# Tuning an antibody against a GIY-YIG nuclease family protein

The starting design is an antibody Fv whose two chains sit against a GIY-YIG nuclease family protein from an Omnitrophica bacterium.

Target: MMWYVYLLRCGNGALYTGISIDVATRVQQHQAGKGSSYVRQHGAQDVVYSEPHRTKSEAMKRECEIKGWTRRKKLGLFGTRLVPSA

Starting design: VH: QVQLVQSGAEVKKPGASVKVSCKASGYTSTNYTIHWVRQAPGQGLEWIGKIYTSDGIAHFNQKFEDRATLTVDRSTSTVYMELSSLRSEDTAVYYCAKTKNLALAYWGQGTTVTVSS VL: DIQMTQSPSSLSASVGDRVTITCRTSGNVLKFLAWYQQKPGKAPKLLIYNANTLADAVPSRFSGSGSGTDYTLTISSLQPEDFATYYCQHIGVSPYTFGGGTKVEIK

Computed backbone of the complex, before any changes:
Amino acid sequence: MMWYVYLLRCGNGALYTGISIDVATRVQQHQAGKGSSYVRQHGAQDVVYSEPHRTKSEAMKRECEIKGWTRRKKLGLFGTRLVPSA
Amino acid sequence: QVQLVQSGAEVKKPGASVKVSCKASGYTSTNYTIHWVRQAPGQGLEWIGKIYTSDGIAHFNQKFEDRATLTVDRSTSTVYMELSSLRSEDTAVYYCAKTKNLALAYWGQGTTVTVSS
Amino acid sequence: DIQMTQSPSSLSASVGDRVTITCRTSGNVLKFLAWYQQKPGKAPKLLIYNANTLADAVPSRFSGSGSGTDYTLTISSLQPEDFATYYCQHIGVSPYTFGGGTKVEIK
């Protein structure tokens, strides 16, 4: 059974880090307001990154590491291309 | 009710650019994600890219990265897709679509772009 | 990029038939998979998201299933209005590629 560490873009642009064995269902819970209070407040907009781990323990360790990162470092996991806004 | 209304059909010569608009209405939210998808005659759907209207950050299919630009005018709730260096292979119907639950739940009516010499 | 392989590319069926369309992905899309219906001259219409969740106002004869790299759209009892082309799309990580489509013909 694989555990996934994922990054969720919230409606305010912030990156929320979580873990799940079923990321799609977990994101659906967030969208229904049954996830974290932060995601409930700002909304779940998009999943921008995920990575597999063989155990819950490994996923939790990685989650904790990523939660300590700056936004810029998190963006480095998947890259973001900026376009001029009007 | 969510509505996406696109600009009218375009006829272009090879080497030109085209800019298609997509005006959104019927939401209470000011922040949403717009995707662009095209369909050549008799062909399937091809994803071009997306833009987050809150901050204008866009992501592209690498096939279009060097030629496509996505912009937003938040004051008019209008997103624009510009495709440069047009070729006959770019002849297609271009759709904008808004996400709900990450999927493309609301679609514009489509804009036909014809590129012919 | 994740490649999406739809099968069959076309099929013919009678009203009332059970129709099954498959979508195989080149990598695990974690159930971030959507199904769309498109009729000639019209924009696509979302049927299923997150592999198995029905979109608003979609008839219950449509259902989705699957996980990992193998996904299925099922029409339990085909109706005359169901002739269309059906597309899968993965919606997890960019780019959000579509399958090649399955044309369903009635009769």

Binder residues are labelled VH or VL and numbered sequentially along each chain; unlabelled residues are the target's. All structures and binding outcomes here come from computer models, not measurements.

VH grips the target's strands: VH Lys50 and VH Asp55 form salt bridges with Asp46 and Arg9, and VH Thr33 hydrogen-bonds to Gln45. VL Phe32 rests on helix residues Val23 and Ala24, while VL Lys31 pairs with Asp22.

Each design is compared with the template, the best so far, and its mutations carry forward only if it does better.

## VH Tyr52→Phe + VH Asn101→Phe

VH Tyr52 lies against Arg9, Gln45 and Asp46, hydrogen-bonding to the last. VH Asn101 contacts Gln31. Do these mutations sacrifice binding strength?

Prediction: Yes, strength is sacrificed.

Both phenylalanines keep the packing, but the bond to Asp46 goes, as does VH Thr33's to Gln45. Those losses may outweigh new contacts elsewhere.

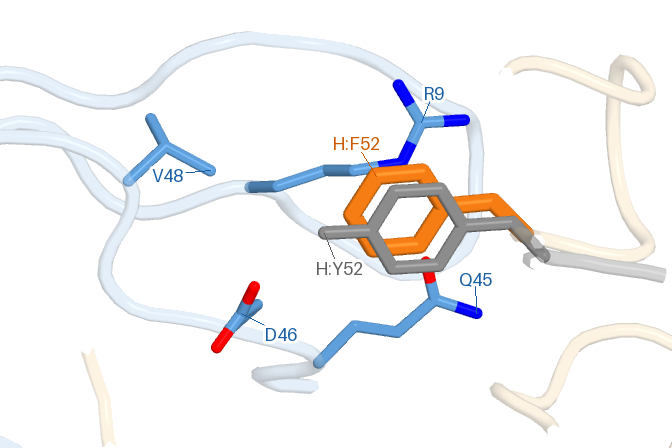
VH Tyr52→Phe beside Arg9, Gln45 and Asp46, with the old side chain gray, the new one orange and target residues blue. Dashes in these pictures mark polar contacts in a single prediction; the text follows the consensus of the predictions, so the two can differ.

## VH Asp55→Glu + VH Ile57→Tyr + VH Ala58→Val

VH Asp55 pairs with Arg9, VH Ile57 grazes Arg9 and Leu82, and VH Ala58 skims Arg81 and Val83. Does this variant improve binding?

Prediction: No, it is a regression.

The model finds no reliable placement. Glutamate keeps the charge, so the extra length or bulk may be responsible.

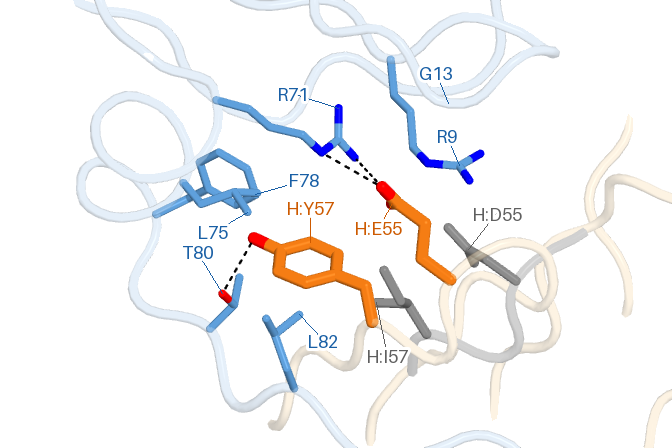
VH Asp55→Glu + VH Ile57→Tyr near Arg9 and Leu82.

## VH Asp55→Asn + VH Gly56→Asn

Next to VH Asp55's salt bridge, VH Gly56 brushes Val83 and Ser85. With both mutations, would binding get stronger?

Prediction: No, it would weaken sharply.

The binding geometry becomes uncertain. Neutral asparagine cannot form a salt bridge, and replacing glycine may strain the loop.

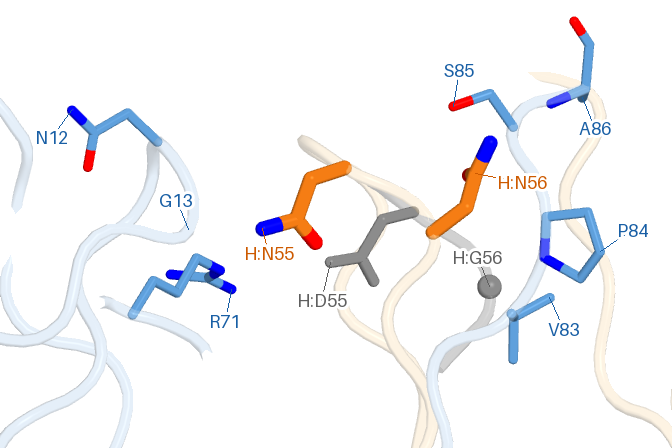
VH Asp55→Asn + VH Gly56→Asn near Gly13, Val83 and Ser85.

## VH Asp55→Trp + VH Ala58→Asp

VH Asp55 offsets Arg9's charge, while VH Ala58 hardly reaches the target. Which way does binding move?

Prediction: Steeply downward.

No dependable complex emerges. Glutamate, asparagine and tryptophan have all fared poorly here, suggesting that Arg9 suits a short acidic partner, though none was tested alone.

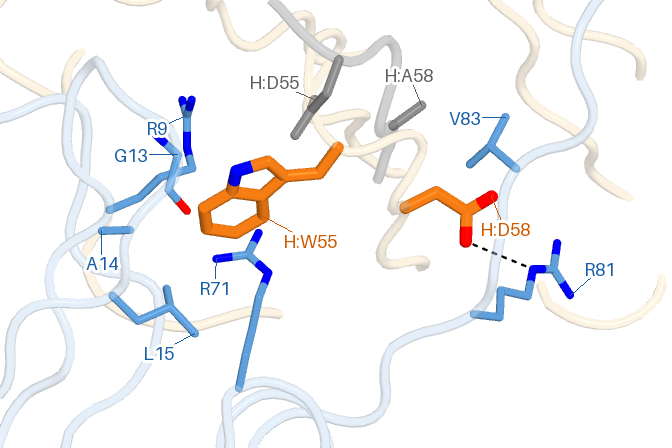
VH Asp55→Trp + VH Ala58→Asp near Arg9, Arg81 and Val83.

## VH Ala58→Arg + VH Leu102→Trp + VL Phe32→Tyr

VH Ala58 is peripheral, VH Leu102 leans on Asp46, and VL Phe32 covers Val23, Ala24 and Val47. Do these mutations cost binding strength?

Prediction: Yes, strength falls.

The model cannot place the antibody with confidence. All three side chains grow, so crowding is plausible.

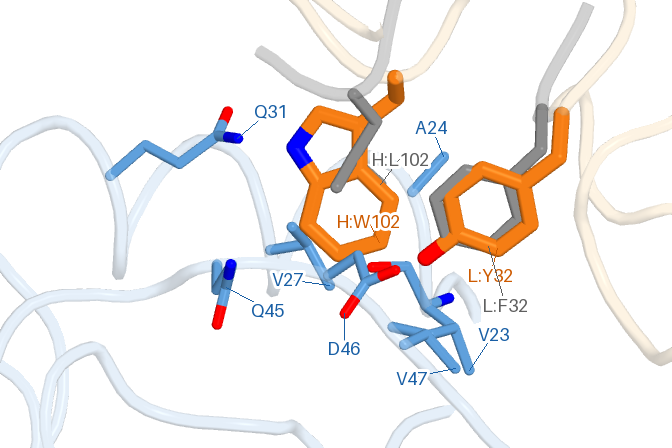
VH Leu102→Trp + VL Phe32→Tyr near Val23, Ala24, Asp46 and Val47.

## VH Tyr52→Pro + VL Leu30→Lys

VH Tyr52 spans Arg9, Gln45 and Asp46, and VL Leu30 rests on Tyr4. Is this variant an improvement?

Prediction: No, a large regression.

No convincing arrangement is found. Proline lacks tyrosine's aromatic face and hydroxyl, and lysine brings charge to a hydrophobic contact; either could hurt.

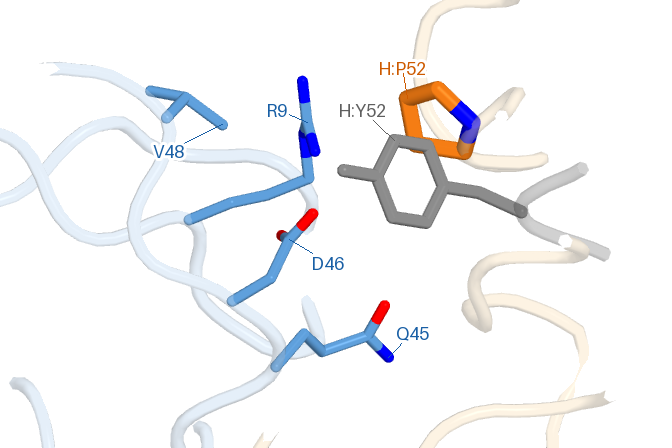
VH Tyr52→Pro beside Arg9, Gln45 and Asp46.

## VH Tyr32→Asn + VH Leu102→Phe

VH Tyr32 just reaches Gln45, and VH Leu102 sits against Asp46. Would these mutations strengthen binding?

Prediction: No, binding would stay about the same.

VH Asn32 remains marginal, while VH Phe102 spreads across Val27, Gln45 and Asp46. A ring apparently fits, without net benefit in this pairing.

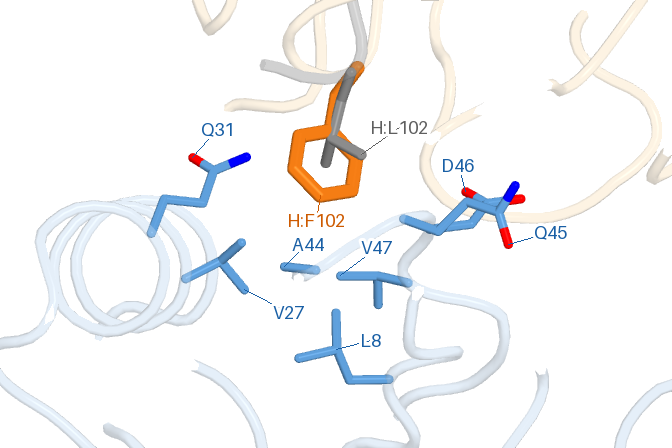
VH Leu102→Phe near Val27, Gln45 and Asp46.

## VH Ile57→Lys + VL Gly92→Tyr

VH Ile57 only brushes Arg9 and Leu82, as VL Gly92 does Val47. In which direction does binding change?

Prediction: Upward, and this becomes the template.

The antibody shifts. VL Tyr92 hydrogen-bonds to Ser50 and packs against Pro84, while VH Lys57 holds no lasting contact. The tyrosine likely helps by reaching surface that glycine cannot, although other residues gain packing too.

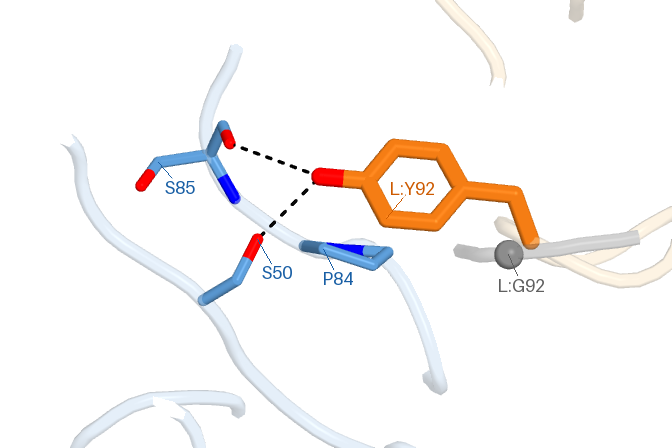
VL Gly92→Tyr near Ser50 and Pro84.

## VH Tyr32→Asn + VL Val93→Pro

VH Tyr32 grazes Gln45, and VL Val93 lies against Val83 and Pro84. Do these mutations sacrifice strength?

Prediction: No, strength improves greatly, giving a new template.

Neither new residue engages the target much, though VH Glu65 gains a salt bridge to Arg81 and VH Phe60 meets Val83. Proline may stiffen the loop carrying VL Tyr92, but its effect is not isolated.

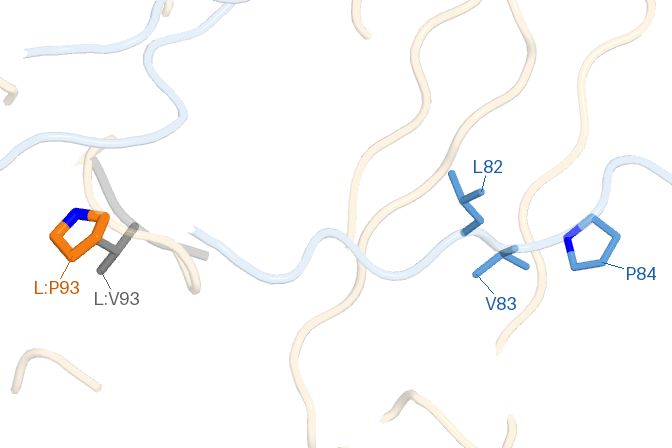
VL Val93→Pro near Leu82, Val83 and Pro84.

## VH Asn101→Asp + VL Tyr92→Gly

VH Asn101 now skims Gln31. VL Tyr92 covers Val47, Tyr49 and Ser50, bonding to that serine's backbone and side chain. Does this variant bind better?

Prediction: No, it binds far worse.

VH Asp101 stays marginal and VL Gly92 keeps no stable contact. Losing the tyrosine's hold on the strand is the likelier cause.

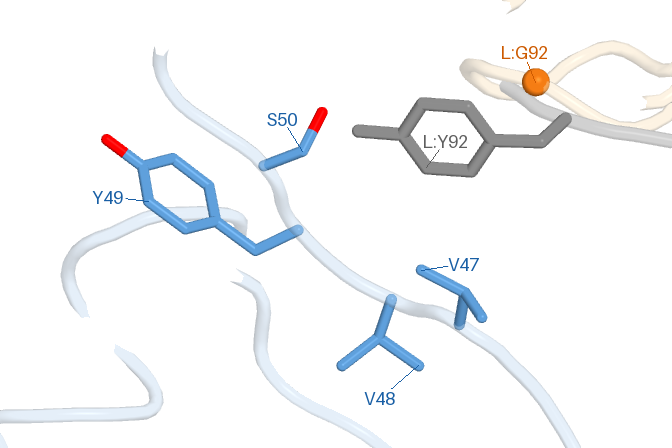
VL Tyr92→Gly beside Val47, Tyr49 and Ser50.

## VH Ser54→Asp + VL Asn50→Leu

VH Ser54 lightly touches Arg9 and Gly11. VL Asn50 contacts Ala24 and hydrogen-bonds to Gln28. Would binding get stronger?

Prediction: No, it would weaken instead.

VH Asp54 gains a salt bridge to Arg9, and VL Leu50 only packs against Gln28. VH Thr33's bond to Gln45 and VH Asn31's contact with Gly11 vanish, perhaps outweighing the new bridge.

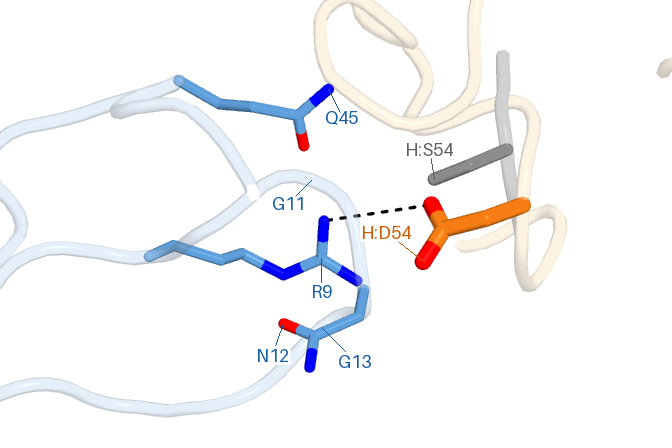
VH Ser54→Asp near Arg9, Gly11 and Gln45.

## VH Asn31→Ala + VL Asn28→Ile

VH Asn31 rests on Gly11, and VL Asn28 now only grazes Tyr4. Which way does binding go?

Prediction: No directional change.

Both replacements keep those contacts, and VH Asn32 adds a backbone hydrogen bond with Gln45. Neither amide side chain appears essential.

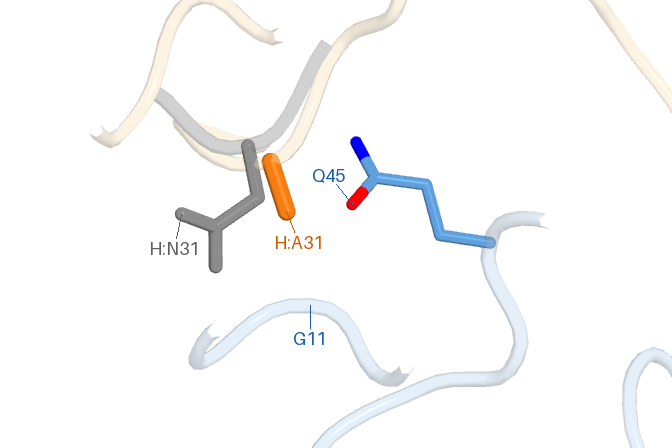
VH Asn31→Ala near Gly11 and Gln45.

## VH Leu102→Ile + VL Thr53→Val + VL Tyr92→Arg

VH Leu102 presses on Gln45 and Asp46, VL Thr53 brushes Gln28, and VL Tyr92 lines the strand from Val47 to Ser50. Is strength sacrificed?

Prediction: Yes, heavily.

VH Ile102 makes only glancing contacts, as does VL Val53. VL Arg92 retains a hydrogen bond to Ser50 but loses the packing and backbone bond. Looser fit at two sites probably explains the drop.

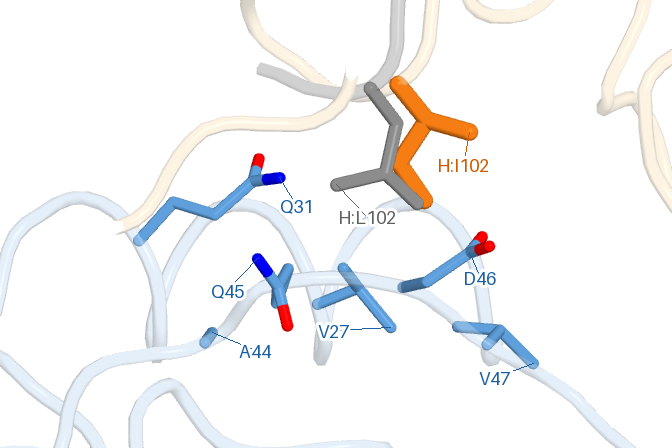
VH Leu102→Ile near Val27, Gln45 and Asp46.

## VH Asn32→Tyr + VL Asn50→Phe + VL Tyr96→Arg

VH Asn32 skims Gln45, VL Asn50 engages Ala24 and Gln28, and VL Tyr96 just reaches Asp46. Is this variant an improvement?

Prediction: Yes, and it becomes the template.

VL Phe50 packs against Gln28, while VH Tyr32 and VL Arg96 remain marginal. VL Phe32 extends to Val27 and VL Tyr92 to Val48. This broader packing may outweigh the loss of VL Asn50's hydrogen bond and VH Glu65's salt bridge.

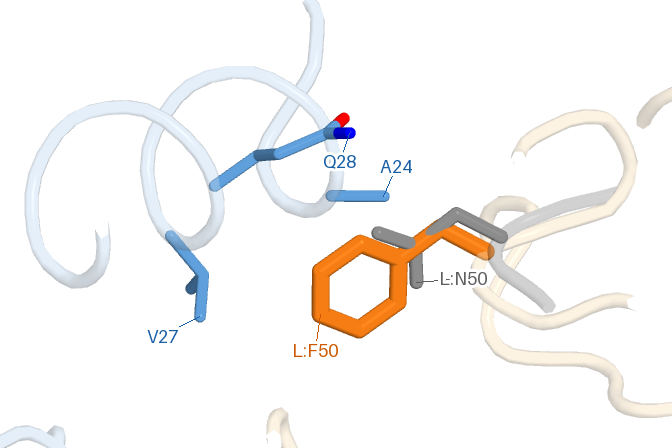
VL Asn50→Phe beside Ala24, Val27 and Gln28.

## VH Ser54→Gln + VH Asn101→Lys + VL Leu30→Ser

VH Ser54 hydrogen-bonds to Arg9, VH Asn101 grazes Gln31, and VL Leu30 covers Tyr4. Would these mutations strengthen binding?

Prediction: No, it would weaken greatly.

VH Gln54 keeps the bond and reaches Asn12, and VH Lys101 meets Gln31. However, VL Ser30 scarcely touches Tyr4, VL Phe32 leaves Val27, and VL Tyr92 loses a bond to Ser50. The VL grip seems to loosen.

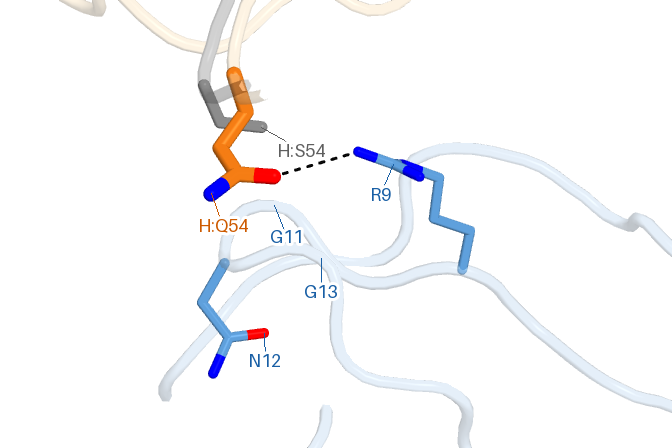
VH Ser54→Gln near Arg9, Gly11 and Asn12.

## What this target wants

The best design carries VH Ile57→Lys + VL Asn50→Phe + VL Gly92→Tyr + VL Val93→Pro + VL Tyr96→Arg. Its interface is confidently modelled, and its predicted binding far exceeds the starting design's.

Final design: VH: QVQLVQSGAEVKKPGASVKVSCKASGYTSTNYTIHWVRQAPGQGLEWIGKIYTSDGKAHFNQKFEDRATLTVDRSTSTVYMELSSLRSEDTAVYYCAKTKNLALAYWGQGTTVTVSS VL: DIQMTQSPSSLSASVGDRVTITCRTSGNVLKFLAWYQQKPGKAPKLLIYFANTLADAVPSRFSGSGSGTDYTLTISSLQPEDFATYYCQHIYPSPRTFGGGTKVEIK

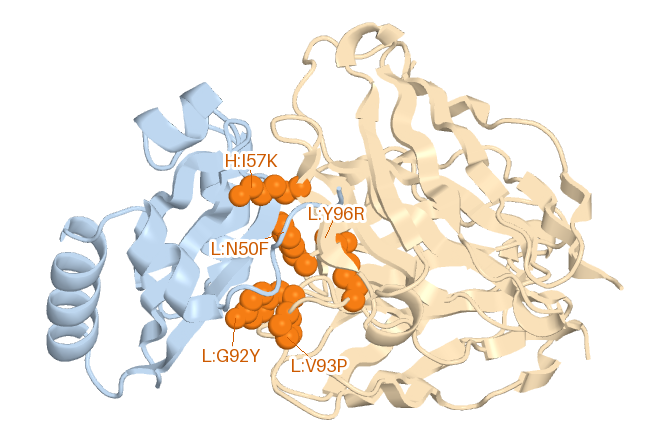
The final complex, with the target pale blue, the binder pale orange and side chains that differ from the start as orange spheres.

The predictions favor polar partners around Arg9, Gln45 and Asp46: VH Thr33, Lys50, Tyr52, Ser54 and Asp55, with leucine or phenylalanine packing at VH 102. On VL, they favor Tyr92 along the Val47–Ser50 strand with proline next door, phenylalanines at 32 and 50 against the helix, leucine at 30 on Tyr4, and lysine at 31 opposite Asp22.

Because mutations came in groups, these preferences are inferences. The models argue against replacing VH Tyr52, VH Asp55 or VL Tyr92, making VL 30 polar, enlarging VH 58, or gaining a new contact at the expense of established ones.